User: The target is a MalT-like TPR region domain-containing protein from Pseudoalteromonas sp. NBT06-2: MTGKLKLAAKLAKQKATIYASEENYLLASRLAVQSGDIASAAKLMEQVIKFKENKENLLKLHEYSRWQGNLVSALQVSLKLLKYQPNEKQLRAGLEEASSIADLAAMSDFYFVLVQKQWLKNDEYESWLTITDKAYGAEYVVTQLEKILKDLILIAF

The starting design is a 67-residue minibinder: MDFEALDRIDFFDSESSKKAVELIKEIISGEVSEEDAEEALEDLEELLKEQLREIRRARRRLRRRRR

Backbone model:
């Protein structure tokens, strides 16, 4: 059956190239997954996102990027997901990806949202502030601390 | 240990940074009133500004010594 799946994936990719649309690229991407070609599936999902960037499509690209071990791509998708109300698991995945490639600015960005959502663990505050200072500098740390405290006072009271 | 590291001022080991984190934790846990949290924030903002001034002075002194 893999031969038929590979042919179907090839034909769907060719159709999407000629008749570009979200629907055609999404079909091609699904068939690439089914044929075992996750690298093509990820590239095709990048085309889907050009037509419609939303949480569902970003999560598919993230899954395919992680499956192929492309942590740079996975991190880029995790950063885009910040705009689409990510849950704690999605934030923690982004933090892990940023840490694995030593992207301090991205680590700071994920930590900040974890703090905003009150999901940062008590033993992680030092890491948040240390990483933020290294990535953005001490003035930015002060700015983030002041914003968090003001926002928490508004929310809690 | 790098002897040059002994001349650095680490912003996040400061008392004001620890006070900021404690206030965050107290607000989240509900252990502080709104009035007390607002007063503590005002005091903390002044402390953080002073700490920034001291970090800037220290970094400038280190740059001059290296030149």
């Amino acid at each position: 059956m893999t031969g038929k799946l590979k042919l179907a994936a090839k034909l769907a990719k060719q159709k999407a190239t000629i008749y570009a649309s979200e629907e055609n690229y999404l079909l091609a991407s699904r068939l690439a997954v089914q044929s075992g070609d996750i690298a093509s599936a990820a590239k095709l999902m990048e085309q889907v996102i050009k037509f419609k960037e939303n949480k569902e499509n970003l999560l598919k690209l993230h899954e395919y990027s992680r499956w192929q071990g492309n942590l740079v791509s996975a991190l880029q998708v995790s950063l885009k997901l910040l705009k689409y109300q990510p849950n704690e698991k999605q934030l923690r995945a982004g933090l892990e990806e940023a840490s694995s490639i030593a992207d301090l600015a991205a680590m700071s960005d994920f930590y900040f949202v974890l703090v905003q959502k009150q999901w940062l663990k008590n033993d992680e505050y030092e890491s948040w502030l240390t990483i933020t200072d290294k990535a953005y500098g001490a003035e930015y740390v002060v700015t983030q601390l002041e914003k968090i405290l003001k926002d928490l006072i508004l929310i809690a009271f | 240990m790098d002897f040059e590291a002994l001349d650095r001022i680490d912003f996040f080991d400061s008392e004001s940074s620890k006070k900021a984190v404690e206030l965050i934790k107290e607000i989240i846990s509900g252990e502080v009133s709104e009035e007390d949290a607002e007063e503590a924030l005002e005091d903390l903002e002044e402390l953080l500004k002073e700490q920034l001034r001291e970090i800037r002075r220290a970094r400038r002194r280190l740059r001059r010594r290296r030149r």

Where does it sit?

Advisor: All structures and outcomes here are computed, with each swap's effect inferred from a predicted complex rather than measured. The binder's second and third helices and a loop lie against a mostly helical surface between target Q118 and F157. It mixes nonpolar residues, including Y125, V142, L145, L149 and I153, with charged D133, E139, E146 and K150. Swaps are always in the binder, and residues numbered above 100 are always the target's. Each candidate is compared with the parent, the best design so far.

User: Classify F12W+I28F+L48V as affinity-enhancing, affinity-reducing or neutral.

Advisor: Strongly affinity-reducing, by prediction. In the parent, loop residue F12 rests on L129 and V141, I28 on Q118 and L152, and L48 on V142. Two side chains grow and one shrinks, possibly spoiling the fit, but no reliable pose emerges to show how.

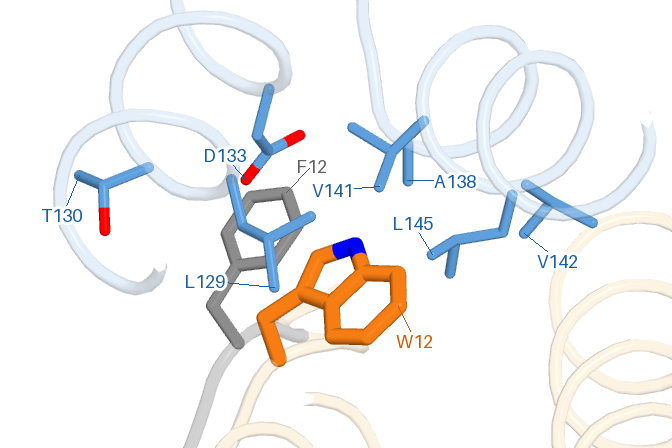
F12W near L129 and V141, with old side chains gray, new ones orange and target residues blue. Throughout, dashed lines are the polar contacts of just the one model drawn; the text counts only contacts that most of the models share.

User: Is binding lost with A20Y+E34K?

Advisor: Yes, predicted binding declines sharply. On helix 2, Y20 keeps alanine's contact with L145 and adds L149. On helix 3, K34 keeps F157 and adds I153. These added contacts don't explain the decline.

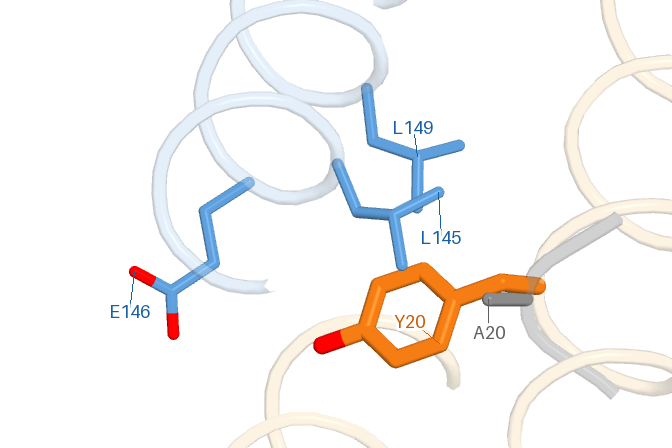
A20Y beside L145, E146 and L149.

User: What consequence does I24R+L48F+R56F have?

Advisor: Modelled binding becomes much weaker, with no trustworthy pose. I24 normally nestles among Y125, W128, I148, L149 and L152, a greasy patch likely to suit a charge poorly. R56F also removes a salt bridge to E139, and L48F adds bulk at V142.

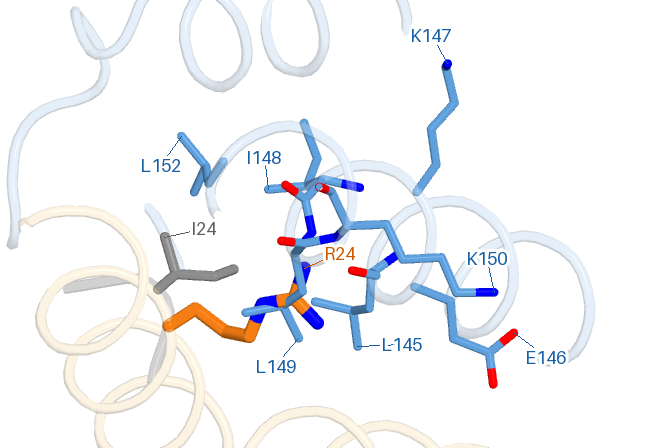
I24R near I148, L149 and L152, overlaid on the parent's pose.

User: How would you classify V21W+V32W?

Advisor: As markedly affinity-reducing in the prediction. V21 lies against Y125, while loop residue V32 only grazes F157. Two tryptophans may be too bulky here, though the placement is too uncertain to tell.

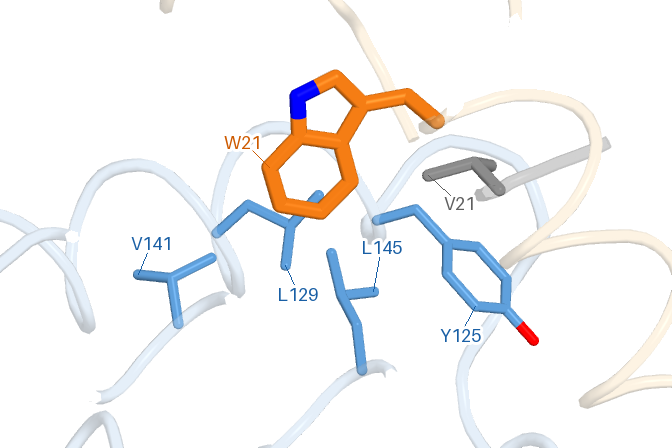
V21W near Y125 and L129, superimposed on the parent's pose.

User: Does D10N+F12A+V21A cost binding?

Advisor: No, predicted binding improves, and this becomes the parent. A12 keeps L129 and trades V141 for T130, while A21 still meets Y125. N10 brushes D133, where D10 had no stable contact. Binder F11 gains a backbone hydrogen bond to D133, and binder R59 a salt bridge to it. Less bulk and one less negative charge may let the loop settle near that aspartate, but no swap can be credited alone.

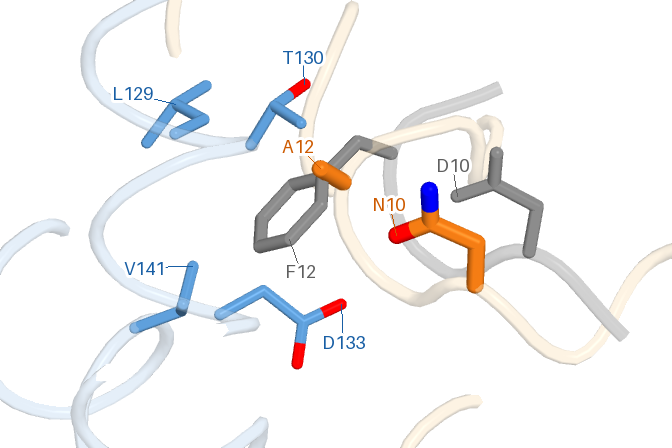
F12A and D10N near L129, T130 and D133.

User: What does A21D+L41W+E45K do to binding?

Advisor: It is expected to become far weaker. The parent holds A21 on Y125, L41 on L149, K150 and I153, and E45 in a salt bridge with K150. The candidate moves elsewhere: D21 pairs with target K15, W41 meets target L11, Q14, K15 and I18, and K45 touches target I18. The new charges and larger ring plausibly fit the original site badly.

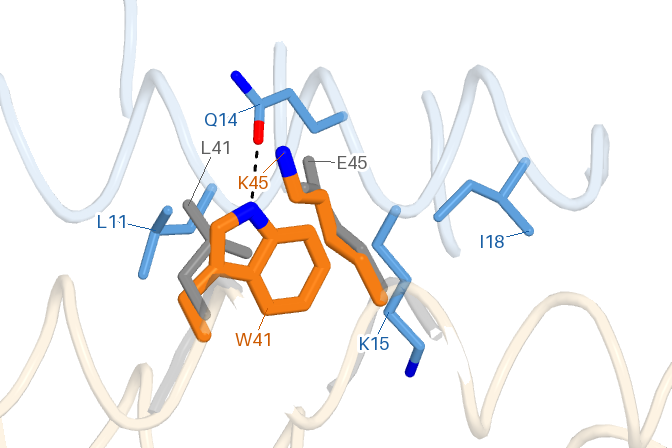
L41W and E45K near target L11, Q14, K15 and I18, with the parent laid onto the new pose.

User: Which class does E34D+E45R+L48H fall into?

Advisor: Affinity-reducing, by a wide predicted margin, and without a dependable pose. Although E45 sits near like-charged E146, reversing its charge sacrifices the pairing with K150. H48 also puts a polar ring where leucine covered V142, and D34 shortens the side chain at F157.

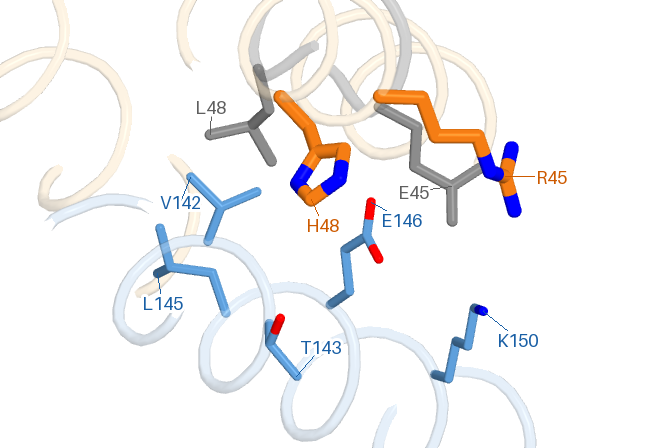
L48H and E45R near V142, E146 and K150.

User: Is binding lost with N10Y+S17F?

Advisor: Yes, it declines in the prediction. S17 only skims L129 and L145, whereas F17 presses on V141, V142 and L145. However, binder F11 loses V141 and V142, suggesting that the two rings compete. Y10 makes no stable contact, and binder R59 switches from D133 to E139.

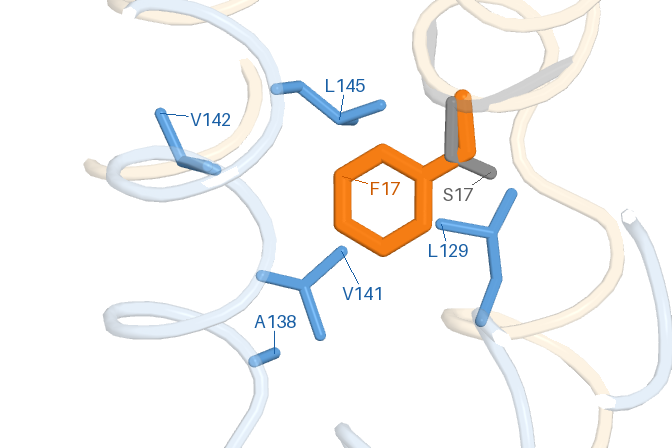
S17F beside V141, V142 and L145.

User: What follows from S33N+E34M?

Advisor: Much weaker computed binding, with no credible pose. Loop residue S33 hardly reaches F157, and E34 lies against it. Methionine would seem to suit an aromatic neighbor, so these contacts leave the result unexplained.

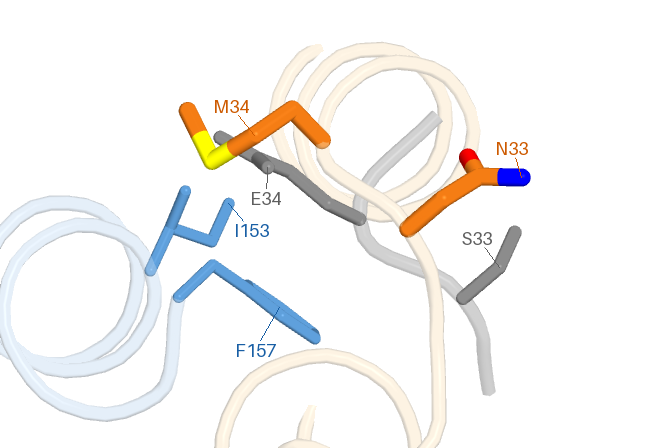
E34M and S33N near I153 and F157, placed on the parent's pose.

User: Classify A20P+E38S.

Advisor: Predicted to be strongly affinity-reducing, leaving the placement unresolved. Proline lacks a backbone amide hydrogen and may distort helix 2 where A20 meets L145. Serine also offers less surface to I153 than E38 does.

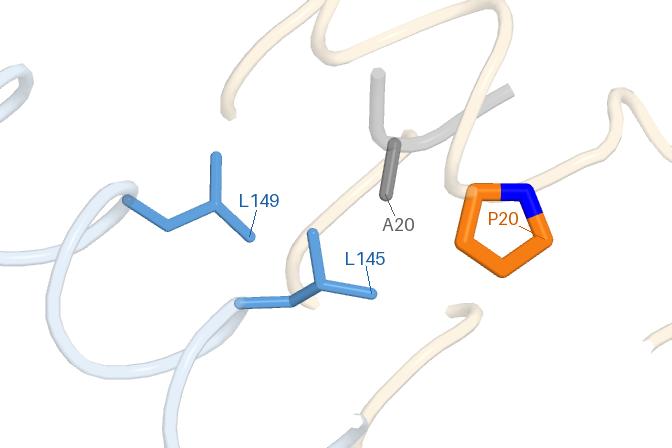
A20P near L145 and L149.

User: Does binding fall with I24A+E38D?

Advisor: Yes, steeply, according to the prediction, and no firm pose remains. Alanine probably cannot fill the space I24 occupies between Y125, W128 and their aliphatic neighbors. D38 also has less reach toward I153.

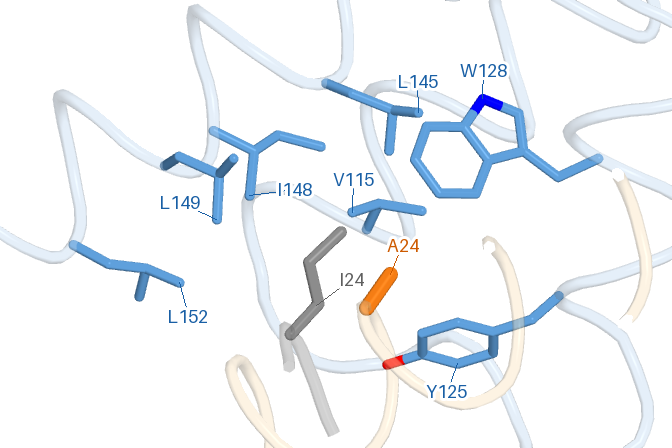
I24A amid Y125, W128, I148, L149 and L152.

User: What is the consequence of L23Y+E45G+R56F?

Advisor: Expected binding becomes far weaker, with no convincing arrangement. The swaps remove the side chains that form salt bridges to K150 and E139. Glycine may also loosen helix 3, while tyrosine needs more room than L23 takes against L149.

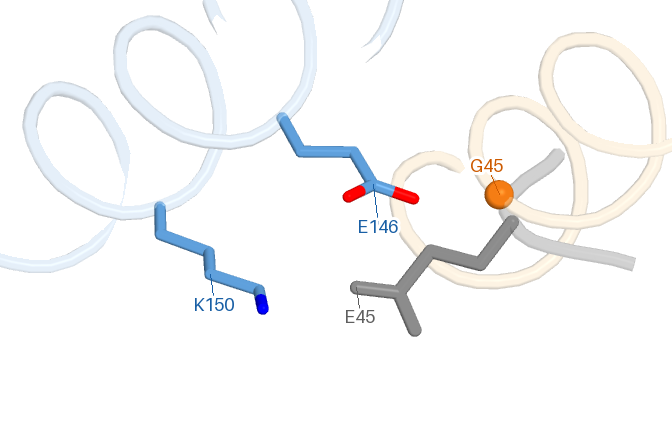
E45G near E146 and K150, overlaid on the parent's pose.

User: Is F11H+E34D enhancing, reducing or neutral?

Advisor: Heavily affinity-reducing, as modelled, with the pose undetermined. F11 covers A138, V141 and V142, a nonpolar patch that histidine probably suits less well. The shortened residue 34, beside F157, could contribute too.

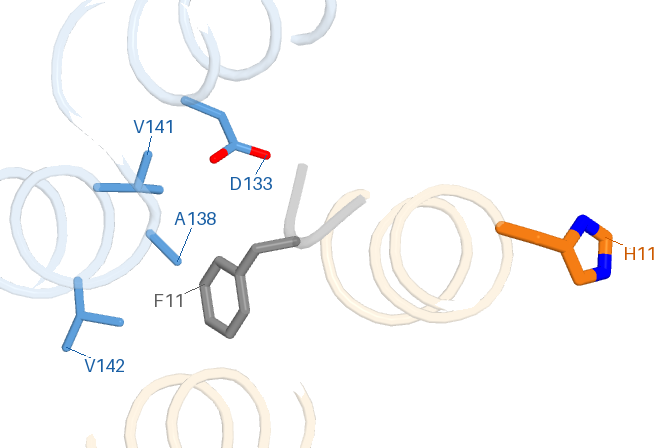
F11H near D133, A138, V141 and V142, superimposed on the parent's pose.

User: Is binding lost with E34R+I55H?

Advisor: No, the prediction shows a gain, making this the parent. R34 keeps the contact with F157, and arginine's flat, charged tip can suit an aromatic ring. On helix 3, H55 reaches A138, where I55 had no lasting contact. Meanwhile binder I27 shifts from L152 and I153 to F157, and binder R59 loses its bridge to D133. Either swap, or both, could account for the gain.

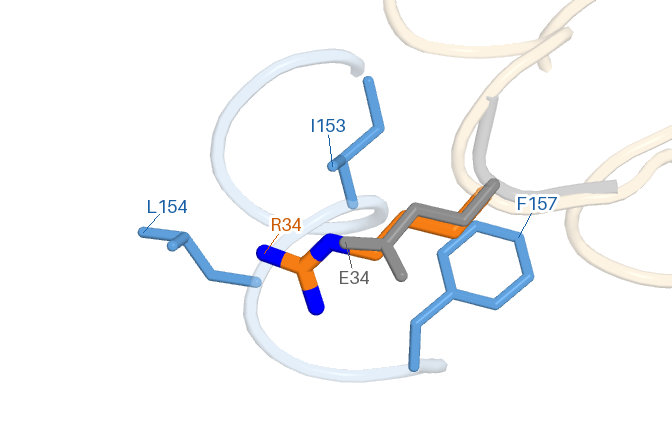
E34R beside I153, L154 and F157.

User: How does I24L+R34Y+L41Y affect binding?

Advisor: Predicted binding becomes much weaker, and no pose is secure. Leucine preserves I24's greasiness but changes its branching, which may matter in that patch. The tyrosines also replace R34 at F157 and L41 at L149, K150 and I153, so the cause stays open.

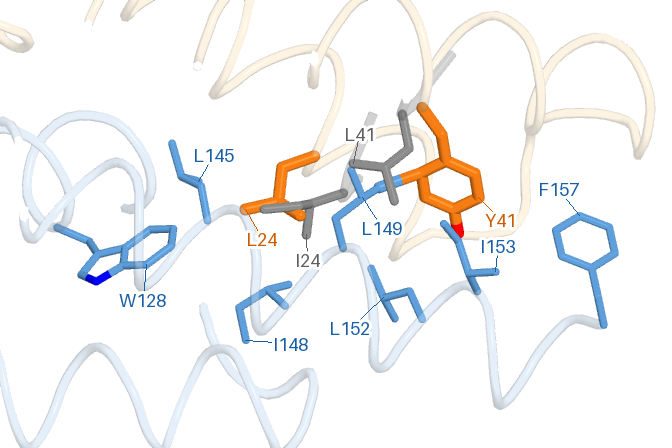
I24L and L41Y near W128, L149, L152 and I153.

User: Classify A20P+R34M+E45Y.

Advisor: Strongly affinity-reducing by computation, with no reliable placement. Proline again threatens the helix at L145, methionine replaces arginine at F157, and tyrosine cannot form E45's salt bridge to K150.

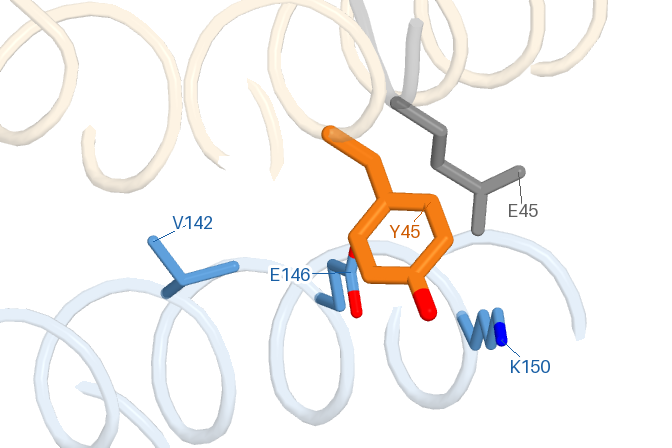
E45Y near V142, E146 and K150, placed on the parent's pose.

User: Which design comes out best?

Advisor: The one carrying D10N+F12A+V21A+E34R+I55H, which has a confidently modelled interface and better predicted binding than the start: MDFEALDRINFADSESSKKAAELIKEIISGEVSREDAEEALEDLEELLKEQLREHRRARRRLRRRRR

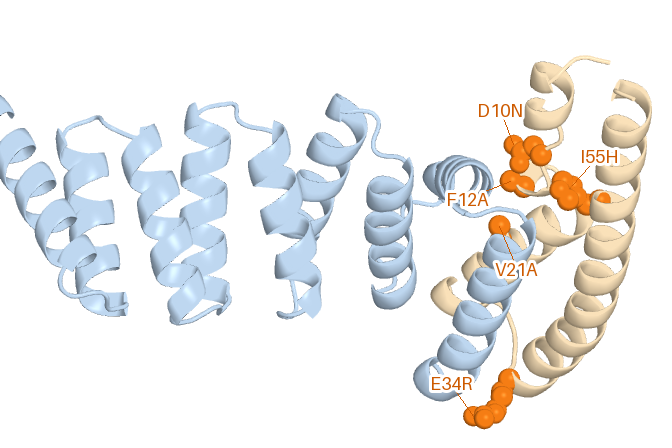
The final complex, with the target pale blue, the binder pale orange and side chains that differ from the start as orange spheres.

User: What does this target want from a binder?

Advisor: The predictions favor a nonpolar core: binder I24 in the patch around W128, F11 over A138, V141 and V142, and leucines at 23, 41 and 48 along L149, I153 and V142. Around it, E45 pairs with K150, R56 with E139, and the backbones of F11 and A12 hydrogen-bond to D133. Small alanines suit binder positions 12, 20 and 21, while neutral N10, R34 against F157 and H55 against A138 belong to the favored combinations.

They disfavor candidates that replace I24, give up either salt bridge, put proline at 20, or add large rings at 17, 20, 21 or 41. Every candidate combines swaps, so these preferences are inferences about individual positions, and real binding remains unknown.